# Fitting a nanobody to the glycine cleavage system H protein

This site on the glycine cleavage system H protein poses a mixed chemical problem. Acidic side chains, exposed backbone and greasy patches lie close together, and a binder has to cover the greasy parts without leaving buried polar groups unpaired.

The target sequence is: MALIKYTEDHEYISVEDGVGTIGITDYAQGKLGDVTFVELPKIGEKVKQGQPIAVVESVKAASDIYSPVSGEVVEINEILNDKPELINQEPEAGAWIYKLTLSDVAELDKLMDQDAYLAYASAEG

The starting nanobody is: QVQLVESGGALVQPGGSLRLSCAASGFSISFHSMRWYRQAPGKEREWVAGMTAIYGSTSYEDSVKGRFTISRDDARNTVYLQMNSLKPEDTAVYYCNVKRVEEYWGQGTQVTVSS

Computed backbone of the complex, before any changes:
């Protein structure tokens, strides 16, 4: 089973075999509103924890997605080029945004587990 | 059109503080993520700090965490970077940046940290 962690910026990362699958939470898509465009990262792009790596644009806003961990992008979800609304429909499932190989596994220790994230999002809300 | 104008750069001593401003026009900063970058002589431009649109979540490059704070004033359409405990390594031209489909940059403001 994958290890799932969350950021205070409402990203999730699901880690399996040294590869993280990243997207935004159901809470985040609800706050953004109807998503109209996703700017995907490029395969091979290297990123440090906390750096902006993607953009999600909705009818309300255009918001940066910060990387939960340092790593290198190995896969992008190209379906989002054609169907960005999938972010609203399946944010934590079919609408993953990119995958990366983790360069510093210890960075996961600073992220929230699901119970901590749900408490955090509820308090913010 | 979209315009970003940075100000507040100065010469300061190590340990000092500065507040940079980025006055935006042509769009509302409330609905766009805003970013600060910097470029030291002979180095590539590097991301320093960012603030997301609706949530206002902030993120910082490791070397500035705890020393720099990004903030905004929606009424003035202005983003700030409060820089405390400045070090010689912080010497750079600082740039404000916004990105949606197209990317826009200010002209930069010079920060020099030197005895």
């Amino acid at each position: 089973m994958a290890l799932i962690k969350y950021t205070e910026d409402h990203e999730y990362i699901s880690v399996e075999d040294g590869v993280g699958t990243i997207g935004i939470t159901d809470y985040a898509q609800g706050k953004l509103g109807d998503v109209t465009f996703v700017e995907l990262p490029k395969i091979g792009e290297k990123v440090k924890q906390g750096q902006p790596i993607a953009v999600v644009e909705s009818v309300k806003a255009a918001s940066d997605i910060y990387s939960p961990v340092s790593g290198e992008v190995v896969e992008i979800n190209e379906i989002l080029n054609d169907k960005p609304e999938l972010i609203n429909q399946e944010p934590e499932a079919g609408a993953w945004i990119y995958k990366l190989t983790l360069s510093d596994v210890a960075e996961l220790d600073k992220l929230m587990d699901q119970d901590a994230y749900l408490a955090y999002a509820s308090a913010e809300g | 059109q979209v315009q970003l104008v940075e100000s507040g750069g100065a010469l300061v001593q190590p340990g000092g503080s500065l507040r940079l401003s980025c006055a935006a026009s042509g769009f509302s900063i409330s609905f766009h993520s805003m970013r600060w970058y910097r470029q030291a002589p002979g180095k590539e431009r590097e991301w320093v700090a960012g603030m997301t649109a609706i949530y206002g979540s902030t993120s910082y490059e490791d070397s500035v965490k705890g020393r720099f704070t990004i903030s905004r004033d929606d009424a003035r359409n202005t983003v700030y970077l409060q820089m405390n405990s400045l070090k010689p390594e912080d010497t750079a031209v600082y740039y404000c940046n916004v990105k949606r489909v197209e990317e826009y940059w200010g002209q930069g403001t010079q920060v020099t940290v030197s005895s």

Residues are numbered sequentially along each chain, without an antibody numbering scheme. Every structure and outcome here is computed rather than measured. Each trial modifies the current lead, the best design so far, and is compared with it.

## Trial 1: R35Y+R100K

Problem: The binder's Arg35, in CDR1, forms a salt bridge with target Asp64 and rests against Pro52. Its Arg100, in CDR3, pairs with target Glu57 and touches Ala62. Is R35Y+R100K predicted to bind worse than the starting design?

Solution: Yes, far worse, and no reliable complex emerges. Tyrosine cannot supply the charge that Asp64 pairs with, a plausible cause, though this trial cannot separate the replacements.

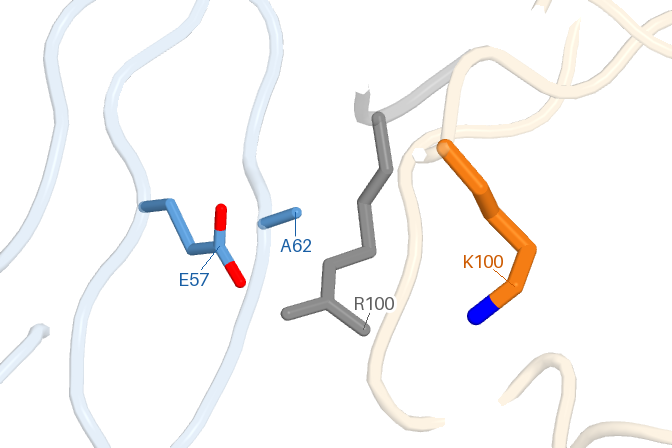
R100K laid onto the starting pose near target Glu57 and Ala62, with the old side chain gray, the new one orange and target residues blue. Here and below, any dashes link polar atoms that lie close in one sampled model; the discussion ignores those that don't recur across predictions.

## Trial 2: Y55P+R100L

Problem: The binder's Tyr55, in CDR2, lies against target His10, Ala28 and Lys31 and hydrogen-bonds to Ala28's backbone. Arg100 pairs with target Glu57. Is Y55P+R100L likely to make the binder stickier?

Solution: No, binding is likely unchanged, and the lead stays. Pro55 only grazes target His10, and Leu100 finds no lasting partner. Binder residues 33 and 35 lose some packing, but Thr52 reaches target Asp64, while Ile54 gains Lys31 and a backbone hydrogen bond to Ser63. These gains may offset the losses.

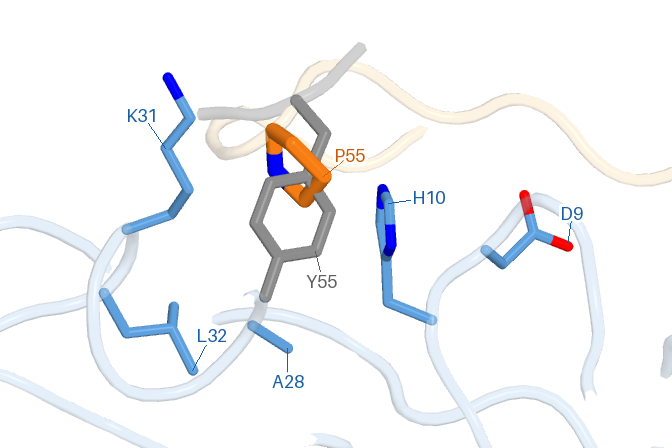
Y55P near target His10, Ala28 and Lys31.

## Trial 3: Y55F

Problem: Y55F removes the hydroxyl from the binder's Tyr55, which hydrogen-bonds to target Ala28. Does the modelled binder become less sticky?

Solution: No, it is predicted to become stickier, and Y55F enters the lead. Phe55 gives up the hydrogen bond, keeps target His10, Ala28 and Lys31, and adds Tyr27. This patch beside a helix seems to value nonpolar packing above that bond.

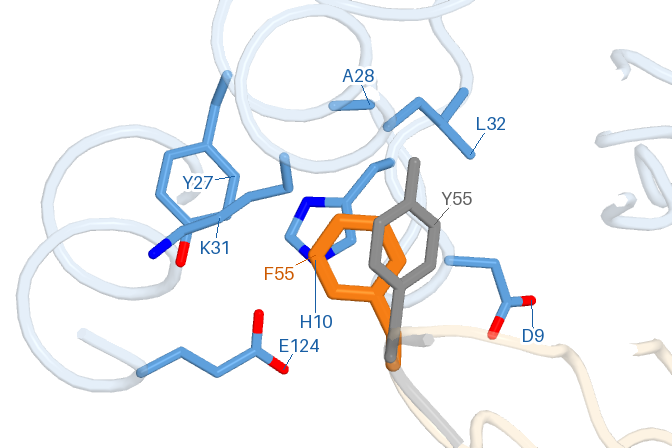
Y55F among target His10, Tyr27, Ala28 and Lys31.

## Trial 4: F31V+G50L

Problem: The binder's Phe31 and Gly50 hydrogen-bond through their backbones to target Ala62 and Tyr66, respectively. How does F31V+G50L affect predicted recognition?

Solution: Recognition suffers badly, with no dependable placement for the binder. Leucine may not fit where glycine approaches the target so closely, but valine could also contribute.

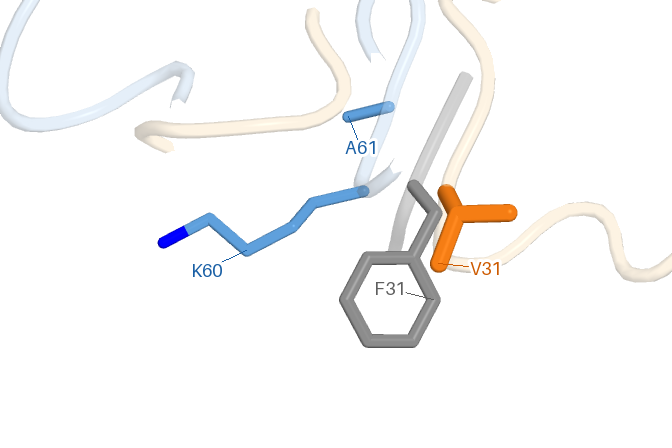
F31V near target Lys60 and Ala61.

## Trial 5: V101K

Problem: The binder's Val101, in CDR3, just brushes target Glu57. Does V101K make a better or a worse binder in the prediction?

Solution: Neither; it stays comparable and is set aside. Lys101 only skims target Phe37 and Glu57, so a nearby opposite charge is apparently not enough.

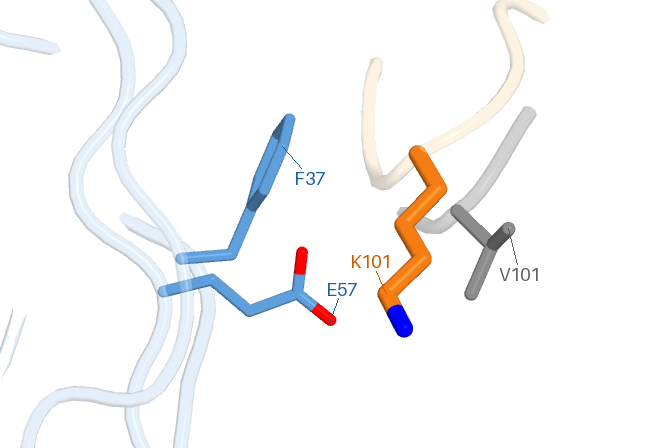
V101K beside target Phe37 and Glu57.

## Trial 6: F31T+A53S

Problem: The binder's Phe31 shares a backbone hydrogen bond with target Ala62, and its Ala53 sits against target Ser63. Is F31T+A53S expected to bind worse than the current lead?

Solution: No, they are comparable, so the lead stands. Thr31 keeps the bond and contacts target Ala61. Ser53 makes only glancing contacts, and binder Lys99 picks up target Val55. Position 31 appears not to require a ring.

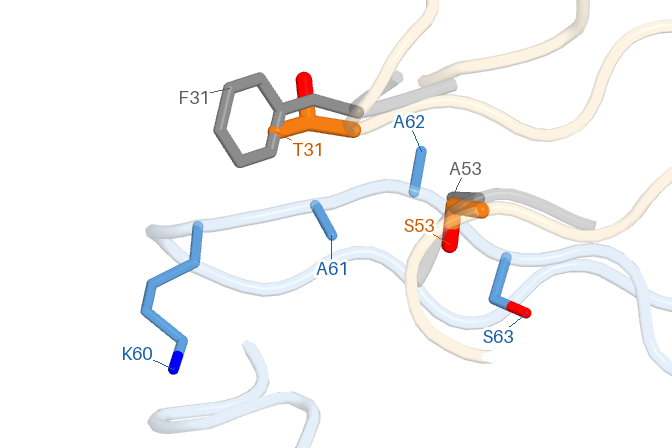
F31T+A53S along target Lys60, Ala61, Ala62 and Ser63.

## Trial 7: H32F+F55H

Problem: The binder's His32 lightly touches target Ala62, while its Phe55 covers target His10, Tyr27, Ala28 and Lys31. Is H32F+F55H likely to make it stickier?

Solution: No, likely far less sticky, and the modelled arrangement becomes uncertain. A polar imidazole may suit Phe55's patch poorly, although its effect cannot be separated from that of H32F.

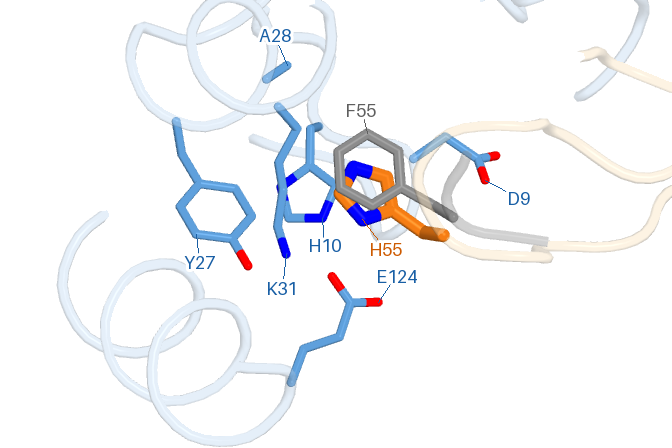
F55H near target His10, Tyr27, Ala28 and Lys31.

## Trial 8: H32K

Problem: The binder's His32 has only that faint contact with target Ala62. With H32K, is the binder predicted to become less sticky?

Solution: Yes, less sticky, and the replacement is dropped. Lys32 grazes Ala62 just as histidine does, so the contacts do not explain the decline.

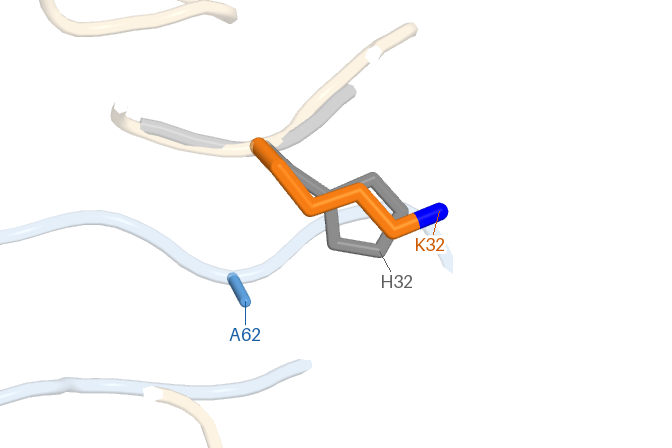
H32K beside target Ala62.

## Trial 9: T52L

Problem: The binder's Thr52, in CDR2, rests on target Tyr66. What does T52L do to modelled recognition?

Solution: Predicted recognition improves, and T52L joins the lead. Leu52 keeps Tyr66 and reaches target Asp9 and Asp64, probably because the longer nonpolar side chain fills the space better. Binder Val101 also gains a backbone hydrogen bond to target Glu57, while binder Ser57 stops packing against Asp9.

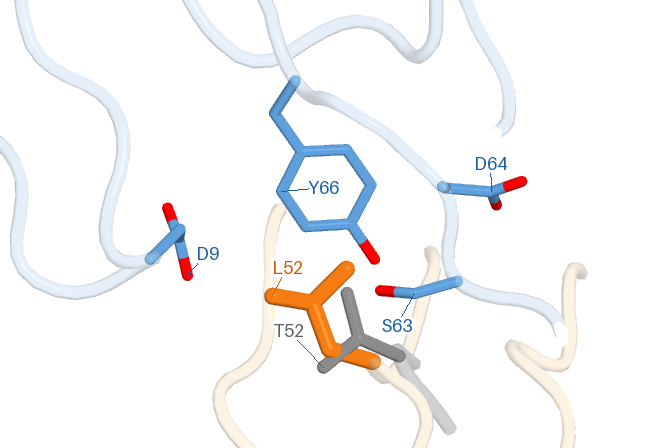
T52L among target Asp9, Ser63, Asp64 and Tyr66.

## Trial 10: S33V+M51F

Problem: The binder's Ser33 nestles against target Ser63 and Asp64, hydrogen-bonding to the backbones of Ala62 and Asp64. Its Met51 makes a backbone hydrogen bond to target Tyr66. Is S33V+M51F expected to give a better or a worse binder?

Solution: A much worse one, with no trustworthy bound structure. Valine lacks serine's hydroxyl and phenylalanine adds rigid bulk; either could be responsible.

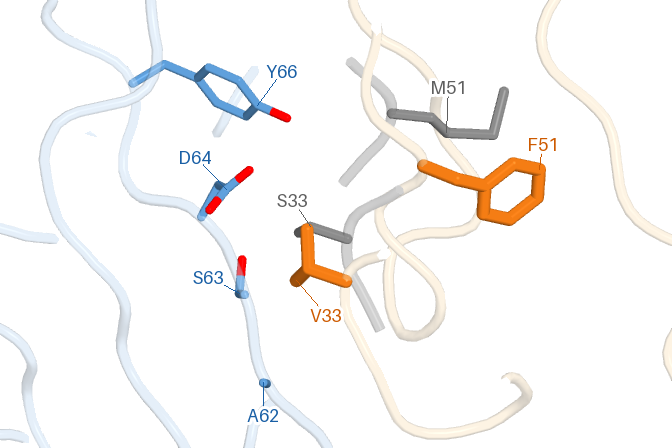
S33V+M51F near target Ala62, Ser63, Asp64 and Tyr66.

## Trial 11: S33L

Problem: S33L changes only the binder's Ser33, which lies along the target strand from Ala62 to Asp64. Is its predicted binding worse than the current lead's?

Solution: Yes, far worse, and the binder has no clear placement. Leucine probably crowds the strand, and its side chain cannot hydrogen-bond to it.

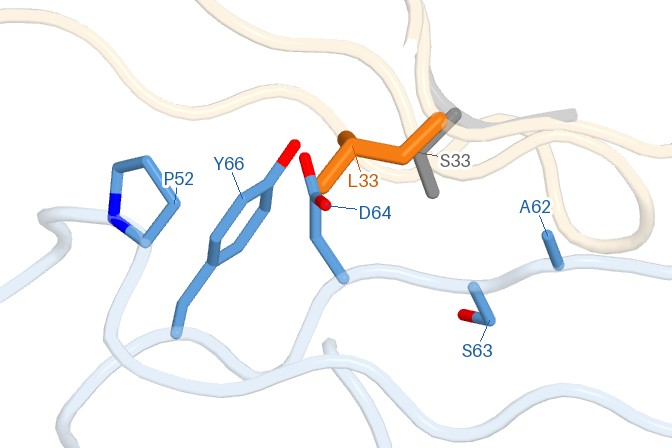
S33L laid onto the earlier pose near target Ala62, Ser63 and Asp64.

## Trial 12: R35Y

Problem: The binder's Arg35 forms a salt bridge with target Asp64. Is R35Y alone likely to make the binder stickier?

Solution: No, likely much less sticky, with no convincing complex. Asp64 presumably needs its positive partner, and a rigid ring may fit poorly. This replacement could by itself account for trial 1.

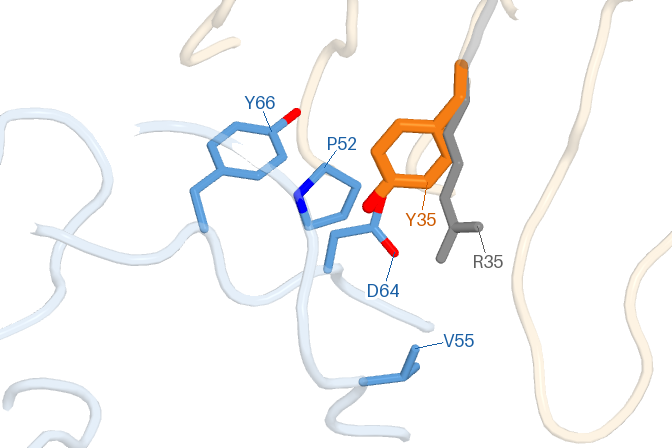
R35Y laid onto the earlier pose near target Pro52, Val55, Asp64 and Tyr66.

## Trial 13: S33H

Problem: S33H puts a polar ring where the binder's Ser33 hydrogen-bonds to target Ala62 and Asp64. Does the modelled binder become less sticky?

Solution: Yes, far less sticky by prediction, and its placement is unreliable. Histidine can form hydrogen bonds yet fares like leucine, suggesting that small size matters here.

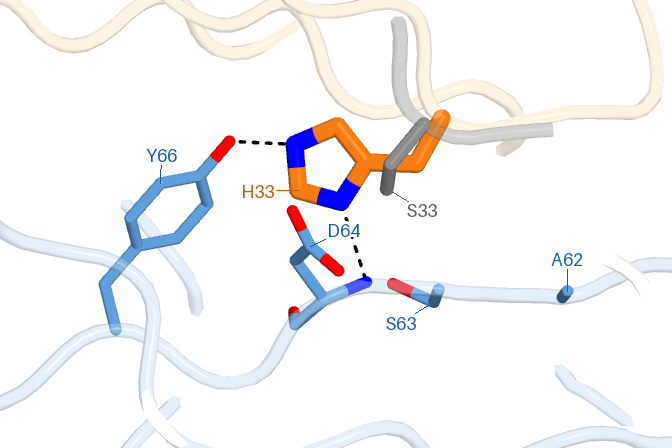
S33H near target Ala62, Ser63, Asp64 and Tyr66.

## Trial 14: S57L

Problem: The binder's Ser57, in CDR2, hydrogen-bonds to target Asp9. How does S57L affect computed recognition?

Solution: Recognition suffers greatly. Leu57 loses the bond and merely brushes target Glu8, Asp9, His10, Tyr66, Tyr120 and Glu124. A greasy side chain is probably a poor match for this acidic corner.

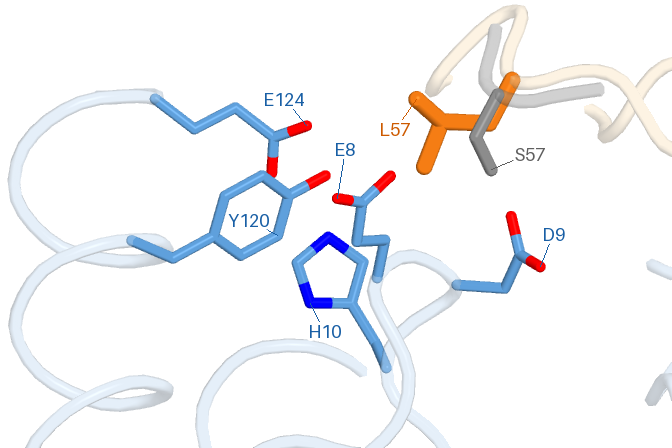
S57L near target Glu8, Asp9, His10, Tyr120 and Glu124.

## Trial 15: L52G+F55D

Problem: The binder's Leu52 contacts target Asp9, Asp64 and Tyr66, and its Phe55 covers the patch around target Tyr27. Does L52G+F55D give a better or a worse predicted binder?

Solution: A far worse one, without a credible bound arrangement. Glycine removes packing and aspartate brings charge to a patch that seems to favor nonpolar contact, though their shares are unknown.

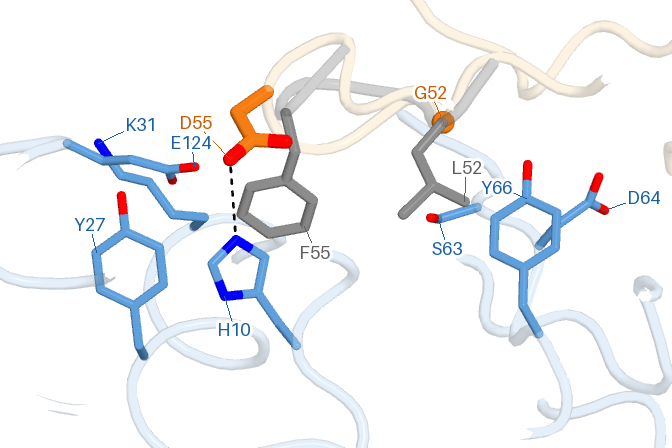
L52G+F55D near target His10, Tyr27, Lys31, Asp64 and Tyr66.

## Trial 16: S57T+V101K

Problem: The binder's Ser57 hydrogen-bonds to target Asp9, and its Val101 backbone bonds to target Glu57. Is S57T+V101K predicted to bind worse than the current lead?

Solution: No, better, and both replacements are kept. Both hydrogen bonds persist, and Lys101 now lies against target Phe37. V101K makes little difference in trial 5, but the lead has since changed, so neither replacement can take sole credit.

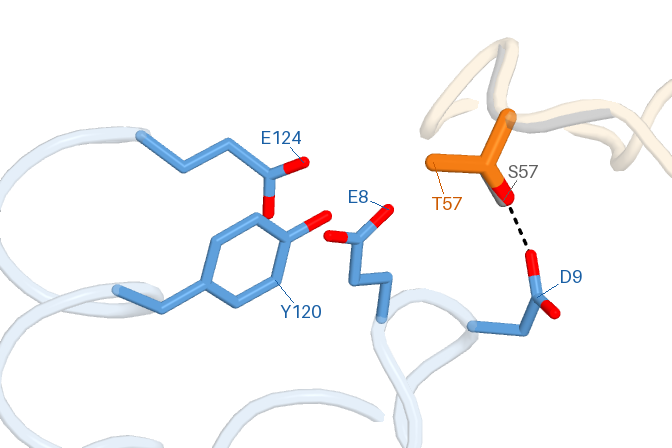
S57T near target Glu8, Asp9, Tyr120 and Glu124.

## What this target wants

The best design carries T52L+Y55F+S57T+V101K. It is predicted to bind far better than the start, with a confidently modelled interface.

Its sequence is: QVQLVESGGALVQPGGSLRLSCAASGFSISFHSMRWYRQAPGKEREWVAGMLAIFGTTSYEDSVKGRFTISRDDARNTVYLQMNSLKPEDTAVYYCNVKRKEEYWGQGTQVTVSS

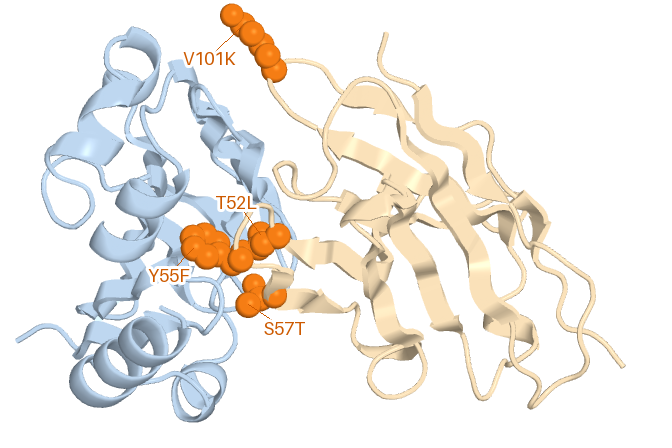
The final complex, with the target pale blue, the binder pale orange and side chains that differ from the start as orange spheres.

The predictions favor a close fit to the target strand running from Ala62 to Tyr66. On the binder, that means a small serine at 33, arginine at 35 to pair with target Asp64, and probably Gly50 and Met51, whose backbones bond to target Tyr66.

In CDR2, they favor leucine at 52 against target Tyr66, phenylalanine at 55 against Tyr27 and its neighbors, and a small hydroxyl-bearing residue at 57 for Asp9. Around this core, binder Trp47 covers target Gly50 to Pro52, Lys99 pairs with Glu39, and Lys101 meets Phe37. Binder positions 31, 53 and 100 appear more forgiving.

The predictions argue against bulk at binder position 33, tyrosine at 35, lysine at 32 and leucine at 57. Histidine or aspartate at 55 is also suspect, though each is tested only alongside another replacement.